User: The target is an HTH merR-type domain-containing protein from Bilophila.

Target sequence: MNARTYRGYTLSEAQSELQVWKAAKRYAAVGKSYTVGTRSLTRYDLGEINREIAFFSDIVDTLGGASRGPVRVQGVVIR

Starting nanobody, numbered sequentially along the chain: QVQLVESGGGLVQAGGSLRLSCAASESISDFINMGWFRQAPGPEREFVATIVLVFGFTYYRNSVKGRFTISRDNAKNTVYLQMNNMKPEDTAVYYCAASLSLRTSRAEYYDYWGQGTQVTVSS

Predicted starting complex, target first:
């Protein structure tokens, strides 16, 4: 049986992608992106990196069953 | 033109080991990712393992974790897949792939592909 997916990703896939993009943001933020595989990393601006982080974070939240603010009222989830 | 050449495929008995090699025609430090995919009879290439060369992270399909290890040798421009405790389910054509992108998990993210090497695991 196939693993549960959202937007074509399993949870494990989305977590791996998110880890990579968060690492890219850290290098871009400190201005050191040129010292780690620099040619391809310089193709990504911070806005693009942030969009990828948001995309994979949404998948991780969705597949991980995470409500960011769990609600204890019966039958209602408040986010 | 970037060329990737796989070697080391063949026939192995269940429980056995093989090591695949992927030699690149250019320095592998010019890629963001290199990895292995496989295709059994069926429509899609299945992710097996990747190494994120710029960060040193490795990722594996769950069914191969603990049995397969991806590694690299920058001096030889080569990435390896050590496959231990092989199972009949591992039978497939194995493809090496390389990417100039940070995305890792899906075949469509890879820009360069080898021709494939057959791996057959007999029971």
């Amino acid at each position: 049986m196939n693993a549960r997916t959202y937007r074509g990703y399993t949870l494990s896939e989305a977590q791996s992608e998110l880890q990579v993009w968060k690492a890219a943001k850290r290098y871009a933020a400190v201005g050191k992106s040129y010292t780690v595989g620099t040619r391809s990393l310089t193709r990504y601006d911070l806005g693009e990196i942030n969009r990828e982080i948001a995309f994979f974070s949404d998948i991780v939240d969705t597949l991980g069953g995470a409500s960011r603010g769990p609600v204890r009222v019966q039958g209602v989830v408040i986010r | 033109q970037v060329q990737l050449v796989e070697s080391g495929g063949g026939l192995v008995q269940a429980g056995g080991s093989l090591r695949l090699s992927c030699a690149a025609s250019e320095s592998i430090s010019d890629f963001i990712n290199m990895g292995w995919f496989r295709q059994a009879p069926g429509p899609e290439r299945e992710f097996v393992a990747t190494i994120v060369l710029v960060f040193g992270f490795t990722y594996y399909r769950n069914s191969v974790k603990g049995r397969f290890t991806i590694s690299r040798d920058n001096a030889k421009n080569t990435v390896y897949l050590q496959m231990n405790n092989m199972k009949p389910e591992d039978t497939a054509v194995y493809y090496c792939a390389a990417s100039l992108s940070l995305r890792t998990s899906r075949a469509e993210y890879y820009d360069y592909w080898g021709q494939g090497t057959q791996v057959t695991v007999s029971s």

Model: Every structure and binding outcome discussed here is predicted by computation rather than measured.

User: The starting nanobody is our reference. Its Leu100, in CDR3, hydrogen-bonds through the backbone to target Ser40. What does Leu100Phe do?

Model: Predicted affinity is essentially unchanged, so the reference stays. Phe100 keeps the same bond, which probably depends little on the side chain.

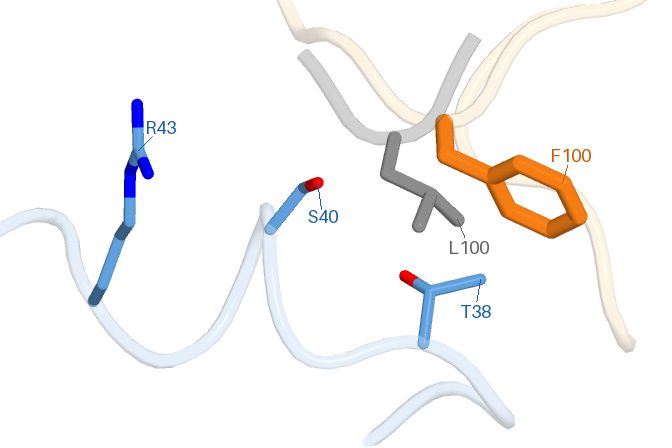
Leu100Phe near target Thr38, Ser40 and Arg43, with the old side chain gray, the new one orange and target residues blue. In every panel, a dashed line is a polar contact in that particular model; only those that persist from model to model count as bonds in the text.

User: In CDR2, the binder's Phe55 lies against target Val20, Ala23, Ala24 and Tyr27. What about Phe55Tyr?

Model: This swap is predicted to diminish binding and is dropped. The mutant has no reliable modelled placement, so its contacts are unknown. Possibly this largely nonpolar patch has no room or partner for a hydroxyl.

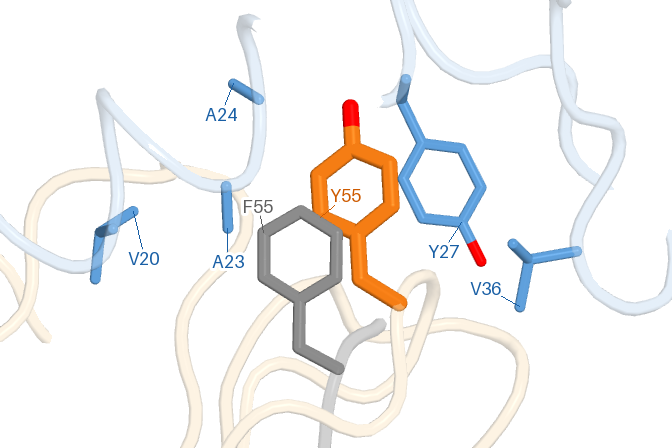
Phe55Tyr with target Val20, Ala23, Ala24, Tyr27 and Val36.

User: Phe57, also in CDR2, rests on target Ala23. How does Phe57Leu fare?

Model: The calculation has no real preference, and Phe57 stays. Leucine only grazes Ala23, while binder Val52 picks up contact with target Val20. The ring seems dispensable here.

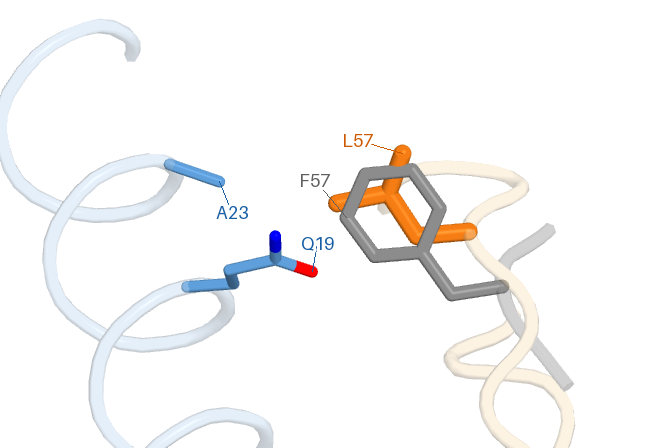
Phe57Leu beside target Gln19 and Ala23.

User: Back at Leu100, with its backbone bond to target Ser40, what happens with Leu100Tyr?

Model: Predicted affinity holds about level, leaving the reference as it is. Tyr100 lacks that bond and just brushes target Arg39 and Tyr44. With both aromatic swaps neutral, this position probably contributes little.

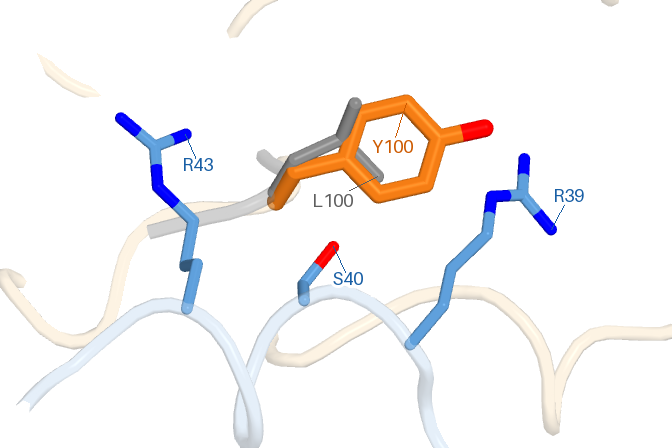
Leu100Tyr near target Arg39, Ser40 and Arg43.

User: Arg103 in CDR3 touches target Glu17 and forms a salt bridge with target Glu52. And Arg103Glu?

Model: Predicted affinity decreases, so arginine remains. The mutant's position on the target is uncertain, but reversing the charge would plausibly replace attraction with repulsion between carboxylates.

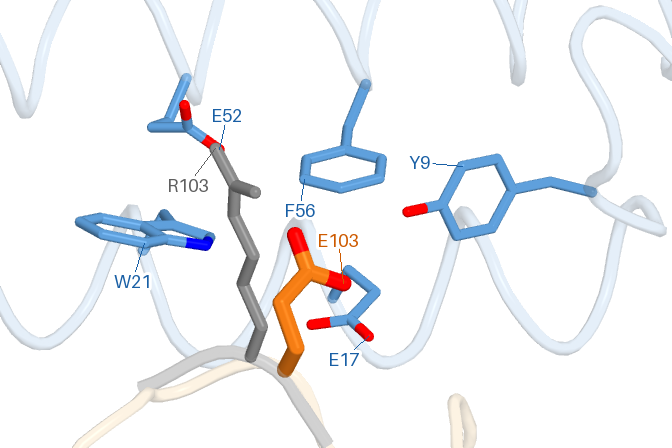
Arg103Glu laid onto the earlier design's pose, with target Tyr9, Glu17, Trp21, Glu52 and Phe56.

User: Val54 in CDR2 sits against target Val36. What comes of Val54Met?

Model: Predicted binding is much the same, and the swap is not kept. Methionine reaches target Tyr34 and Leu41 as well as Val36, with a backbone hydrogen bond to Tyr34, while binder Ser105 stops packing against target Glu17. The gains may be offset by that loss or by the cost of ordering a flexible side chain.

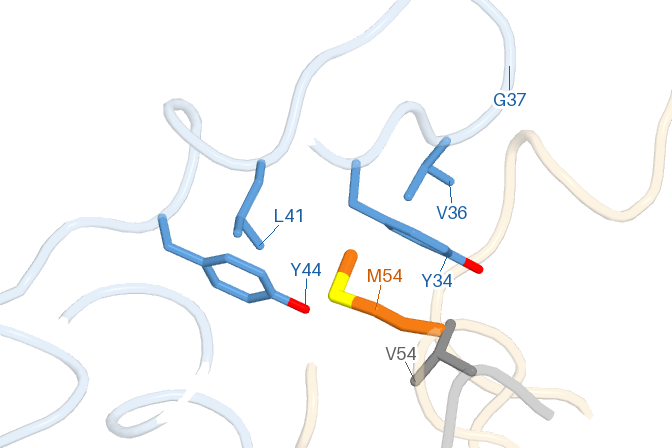
Val54Met among target Tyr34, Val36, Gly37, Leu41 and Tyr44.

User: Arg106 in CDR3 leans on target Tyr9 and hydrogen-bonds to the backbone of target Gly8. What is the prediction for Arg106Lys?

Model: It is expected to enhance affinity, and this mutant becomes the reference. Lysine keeps both interactions and adds a salt bridge with target Glu13. Elsewhere, binder Val52 meets target Val20, and binder Leu102 gains a backbone hydrogen bond to target Tyr44. The benefit may come from this wider settling of the loops, so the salt bridge cannot be singled out.

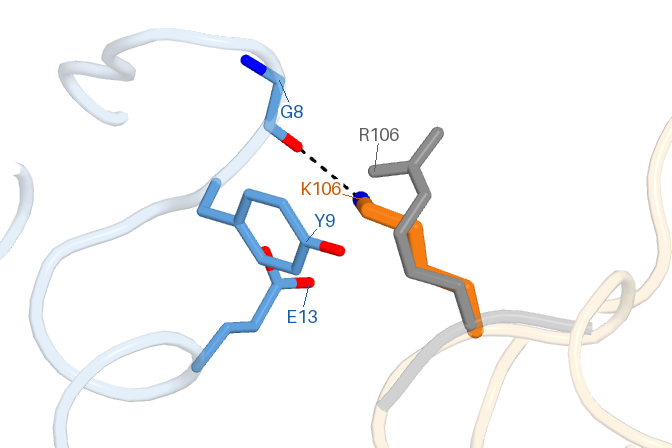
Arg106Lys with target Gly8, Tyr9 and Glu13.

User: The binder's Val52, in CDR2, now touches target Val20. How about Val52Ile?

Model: The calculation disfavors it, so valine stays. No dependable binding geometry emerges to explain why, though an extra methyl group might crowd a snug spot.

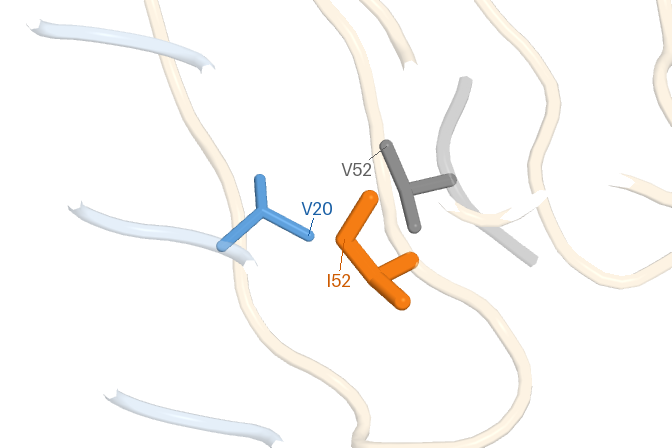
Val52Ile next to target Val20.

User: Ser29 in CDR1 shares a backbone-to-backbone hydrogen bond with target Gly37. What does Ser29Tyr do?

Model: Predicted affinity increases, and the reference takes on Tyr29. The bond survives, and the ring settles against target Val36. Binder Asp30 gains a salt bridge with target Arg39, binder Val54 contacts Gly37, and binder Tyr59 hydrogen-bonds to the backbone of target Ser16, although binder Phe55 loses contact with target Tyr27. Covering the nonpolar valine probably helps anchor CDR1 on this target loop.

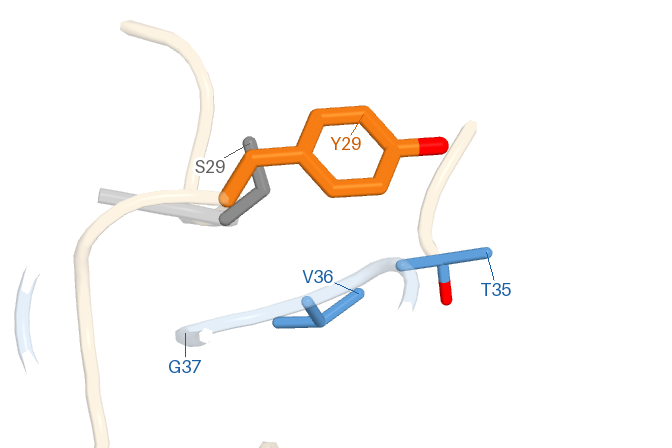
Ser29Tyr alongside target Thr35, Val36 and Gly37.

User: Thr104 in CDR3 makes a backbone hydrogen bond to target Glu17. What about Thr104Phe?

Model: This swap is predicted to boost binding and joins the reference. Phenylalanine keeps the bond and lies across target Ser16, Glu17 and Val20. The ring likely buries helix surface that threonine leaves open, outweighing the loss of binder Tyr59's bond to Ser16 and binder Phe57's contact with target Gln19.

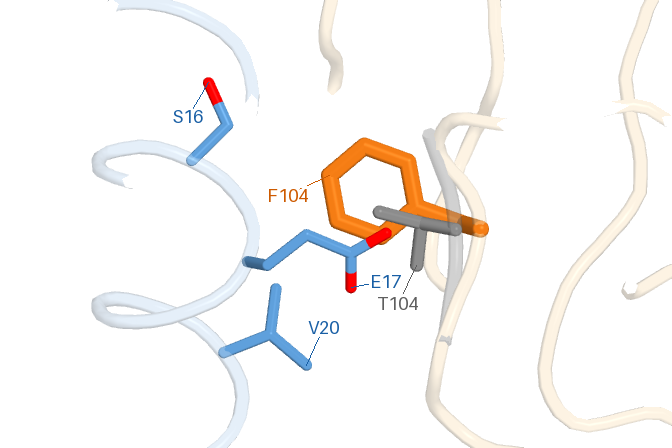
Thr104Phe with target Ser16, Glu17 and Val20.

User: Ile32 in CDR1 contacts target Ser40. How does Ile32Leu compare?

Model: Predicted affinity is higher, making this mutant the reference. Leucine touches target Gly37 and Leu41 along with Ser40. The two side chains are the same size, so shape is the likely explanation: branching farther from the backbone seems to suit this recess.

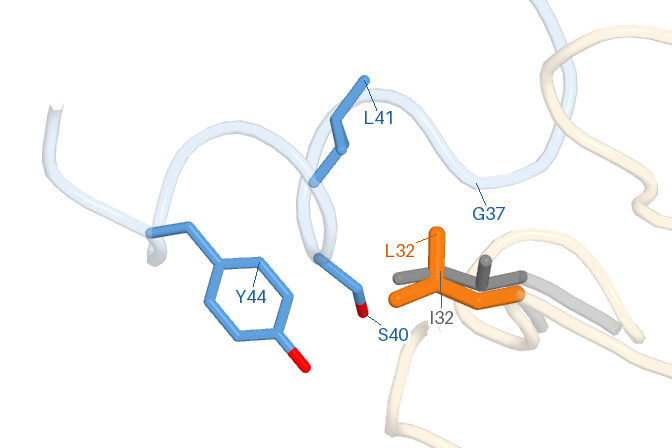
Ile32Leu among target Gly37, Ser40, Leu41 and Tyr44.

User: With Leu32 against target Gly37, Ser40 and Leu41, what follows from Leu32Tyr?

Model: It is expected to reduce affinity, so leucine is retained. Tyrosine contacts target Arg39, Ser40, Arg43 and Tyr44 and hydrogen-bonds to the Ser40 backbone, but leaves Gly37 and Leu41. Binder Asp30 trades its Arg39 salt bridge and Ser40 backbone bond for hydrogen bonds to target Thr38 and Arg39, and binder Leu53 leaves target Val36. The new contacts apparently cannot replace leucine's nonpolar fit.

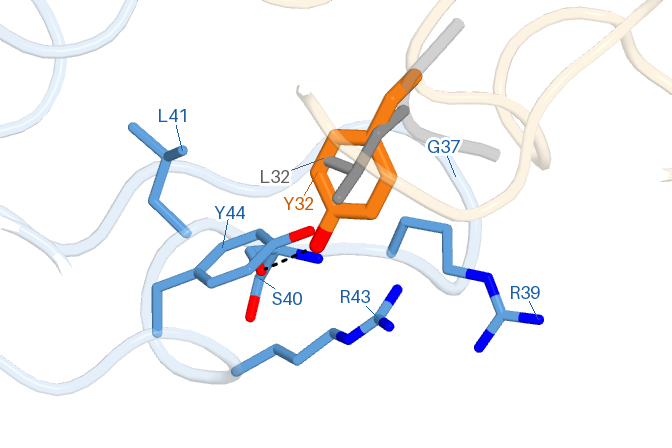
Leu32Tyr with target Gly37, Arg39, Ser40, Leu41, Arg43 and Tyr44.

User: Binder Lys106 bonds to the target's Gly8 backbone, rests on its Tyr9 and pairs with its Glu13. And Lys106Phe?

Model: Predicted affinity hardly moves, and Lys106 stays. The ring lies against Tyr9 and Glu13 without the hydrogen bond or salt bridge, and binder Ser105 no longer packs on target Glu13 and Glu17. Aromatic contact may compensate, which suggests that a positive charge is optional here.

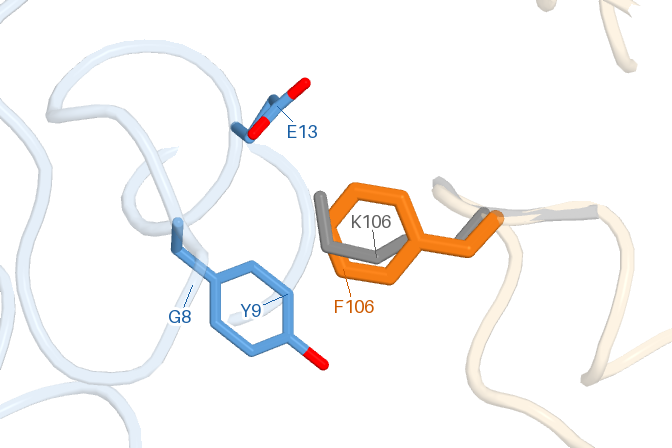
Lys106Phe beside target Gly8, Tyr9 and Glu13.

User: In the current reference, Arg103 hydrogen-bonds to target Tyr9, lies against the target's Trp21, Phe55 and Phe56, and forms a salt bridge with its Glu52. What does Arg103Lys give?

Model: Predicted affinity is lower, and the swap is set aside. Lysine keeps the salt bridge and touches target Glu17, Trp21 and Phe56, but loses the target's Tyr9 and Phe55. Charge alone seems insufficient: arginine's flat guanidinium group can donate hydrogen bonds in several directions while nestling among aromatic rings.

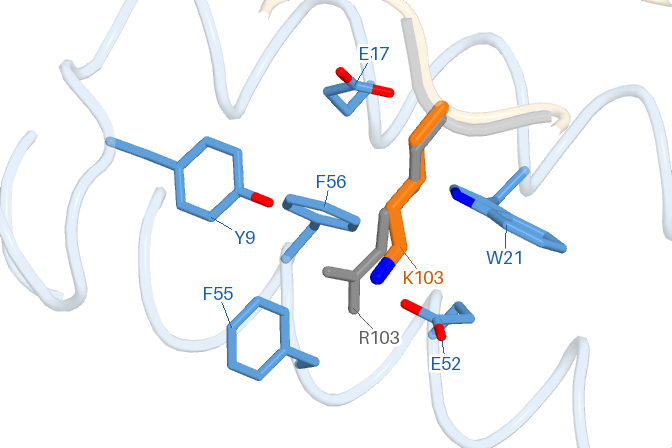
Arg103Lys with target Tyr9, Glu17, Trp21, Glu52, Phe55 and Phe56.

User: Given those same arginine contacts, what about Arg103Tyr?

Model: This mutant is disfavored by the calculation, so Arg103 remains. Tyrosine contacts target Trp21, Glu52 and Phe56 and hydrogen-bonds to Glu52, while binder Tyr109 packs against target Tyr9. Position 103 loses its salt bridge, its Tyr9 bond and its contact with target Phe55. The site probably rewards arginine's combination of charge, reach and flatness.

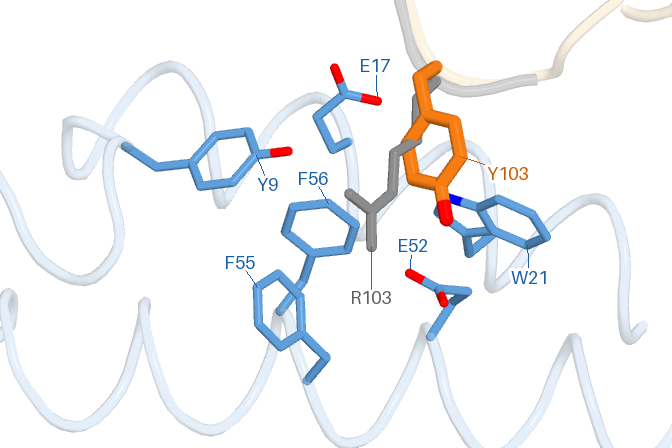
Arg103Tyr amid target Tyr9, Glu17, Trp21, Glu52, Phe55 and Phe56.

User: Leu102 in CDR3 sits among target Val20, Trp21, Leu41 and Tyr44, with a backbone hydrogen bond to Tyr44. How does Leu102Phe fare?

Model: Predicted affinity decreases sharply, and the reference is unchanged. Phenylalanine keeps the bond and most contacts, exchanging Leu41 for target Ala24. Binder Leu32 shifts from target Gly37 and Leu41 to Tyr44, and binder Leu53 loses target Val36. The ring seems too bulky for the pocket, disturbing the neighboring loops.

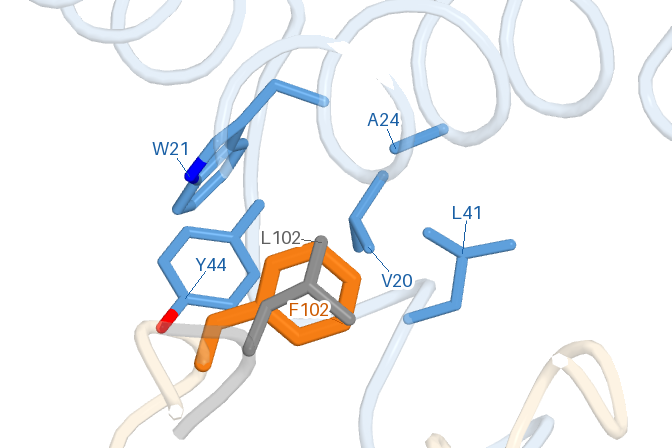
Leu102Phe with target Val20, Trp21, Ala24, Leu41 and Tyr44.

User: What about Leu102Tyr, in that same pocket?

Model: It is predicted to diminish binding greatly and is also discarded. Tyrosine touches all of leucine's partners plus target Ala24, but loses the backbone bond to Tyr44. Binder Leu32 again shifts toward Tyr44, binder Leu32 and Val54 both leave target Gly37, and binder Leu53 leaves target Val36. Since phenylalanine also fares badly, ring size is a likelier cause than the hydroxyl.

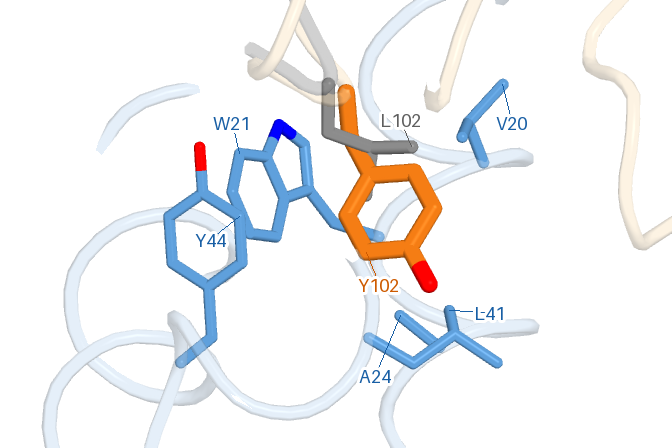
Leu102Tyr among target Val20, Trp21, Ala24, Leu41 and Tyr44.

User: Returning to Leu32, against target Gly37, Ser40 and Leu41, what does Leu32Gln do?

Model: The swap is expected to reduce affinity and is not adopted. Glutamine hydrogen-bonds to the Ser40 backbone but gives up leucine's packing. Binder Tyr29 now rests against target Gly37 and Thr38 without its Gly37 backbone bond, and binder Asp30 loses its links to target Arg39 and Ser40. As with tyrosine, a polar bond seems a poor trade for a nonpolar fit that steadies CDR1.

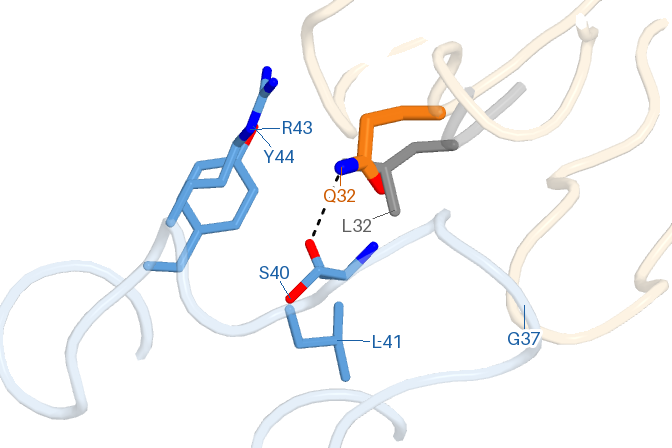
Leu32Gln near target Gly37, Ser40, Leu41, Arg43 and Tyr44.

User: Which design comes out best overall?

Model: The one carrying Ser29Tyr, Ile32Leu, Thr104Phe and Arg106Lys. Its predicted affinity is far higher than the starting nanobody's, and its interface is modelled with confidence.

Final sequence: QVQLVESGGGLVQAGGSLRLSCAASESIYDFLNMGWFRQAPGPEREFVATIVLVFGFTYYRNSVKGRFTISRDNAKNTVYLQMNNMKPEDTAVYYCAASLSLRFSKAEYYDYWGQGTQVTVSS

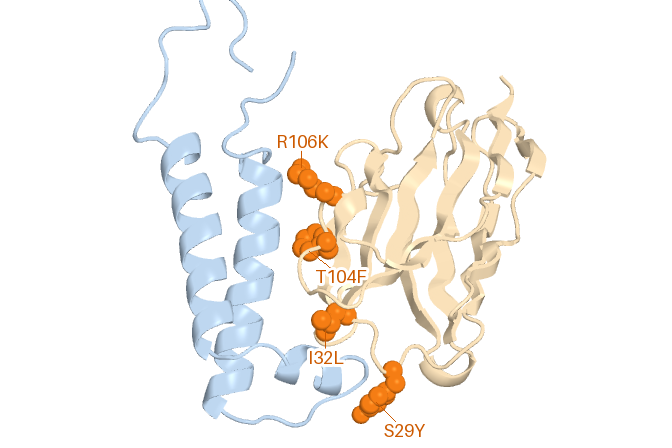
The whole final complex, with the target pale blue, the binder pale orange and side chains that differ from the start as orange spheres.

User: What does this target want from a binder?

Model: The predictions favor a closely fitted nonpolar core. On the binder, that means leucine at 102 among target Val20, Trp21, Leu41 and Tyr44, leucine at 32 against target Gly37, Ser40 and Leu41, phenylalanine at 55 over target Ala23 and Ala24, and valine at 52 beside target Val20. They also favor arginine at 103, pairing with target Glu52 among aromatic residues.

Rings are favored where small residues seem to leave surface uncovered: tyrosine at 29 on target Val36, and phenylalanine at 104 on the helix bearing target Ser16 and Val20. At 106, lysine is preferred to arginine, with phenylalanine about equal to lysine. Binder positions 54, 57 and 100 tolerate the swaps tried, without predicted gain.

The calculations argue most strongly against aromatic rings at binder position 102. They also disfavor tyrosine or glutamine at 32, isoleucine at 52, tyrosine at 55, and glutamate, lysine or tyrosine at 103.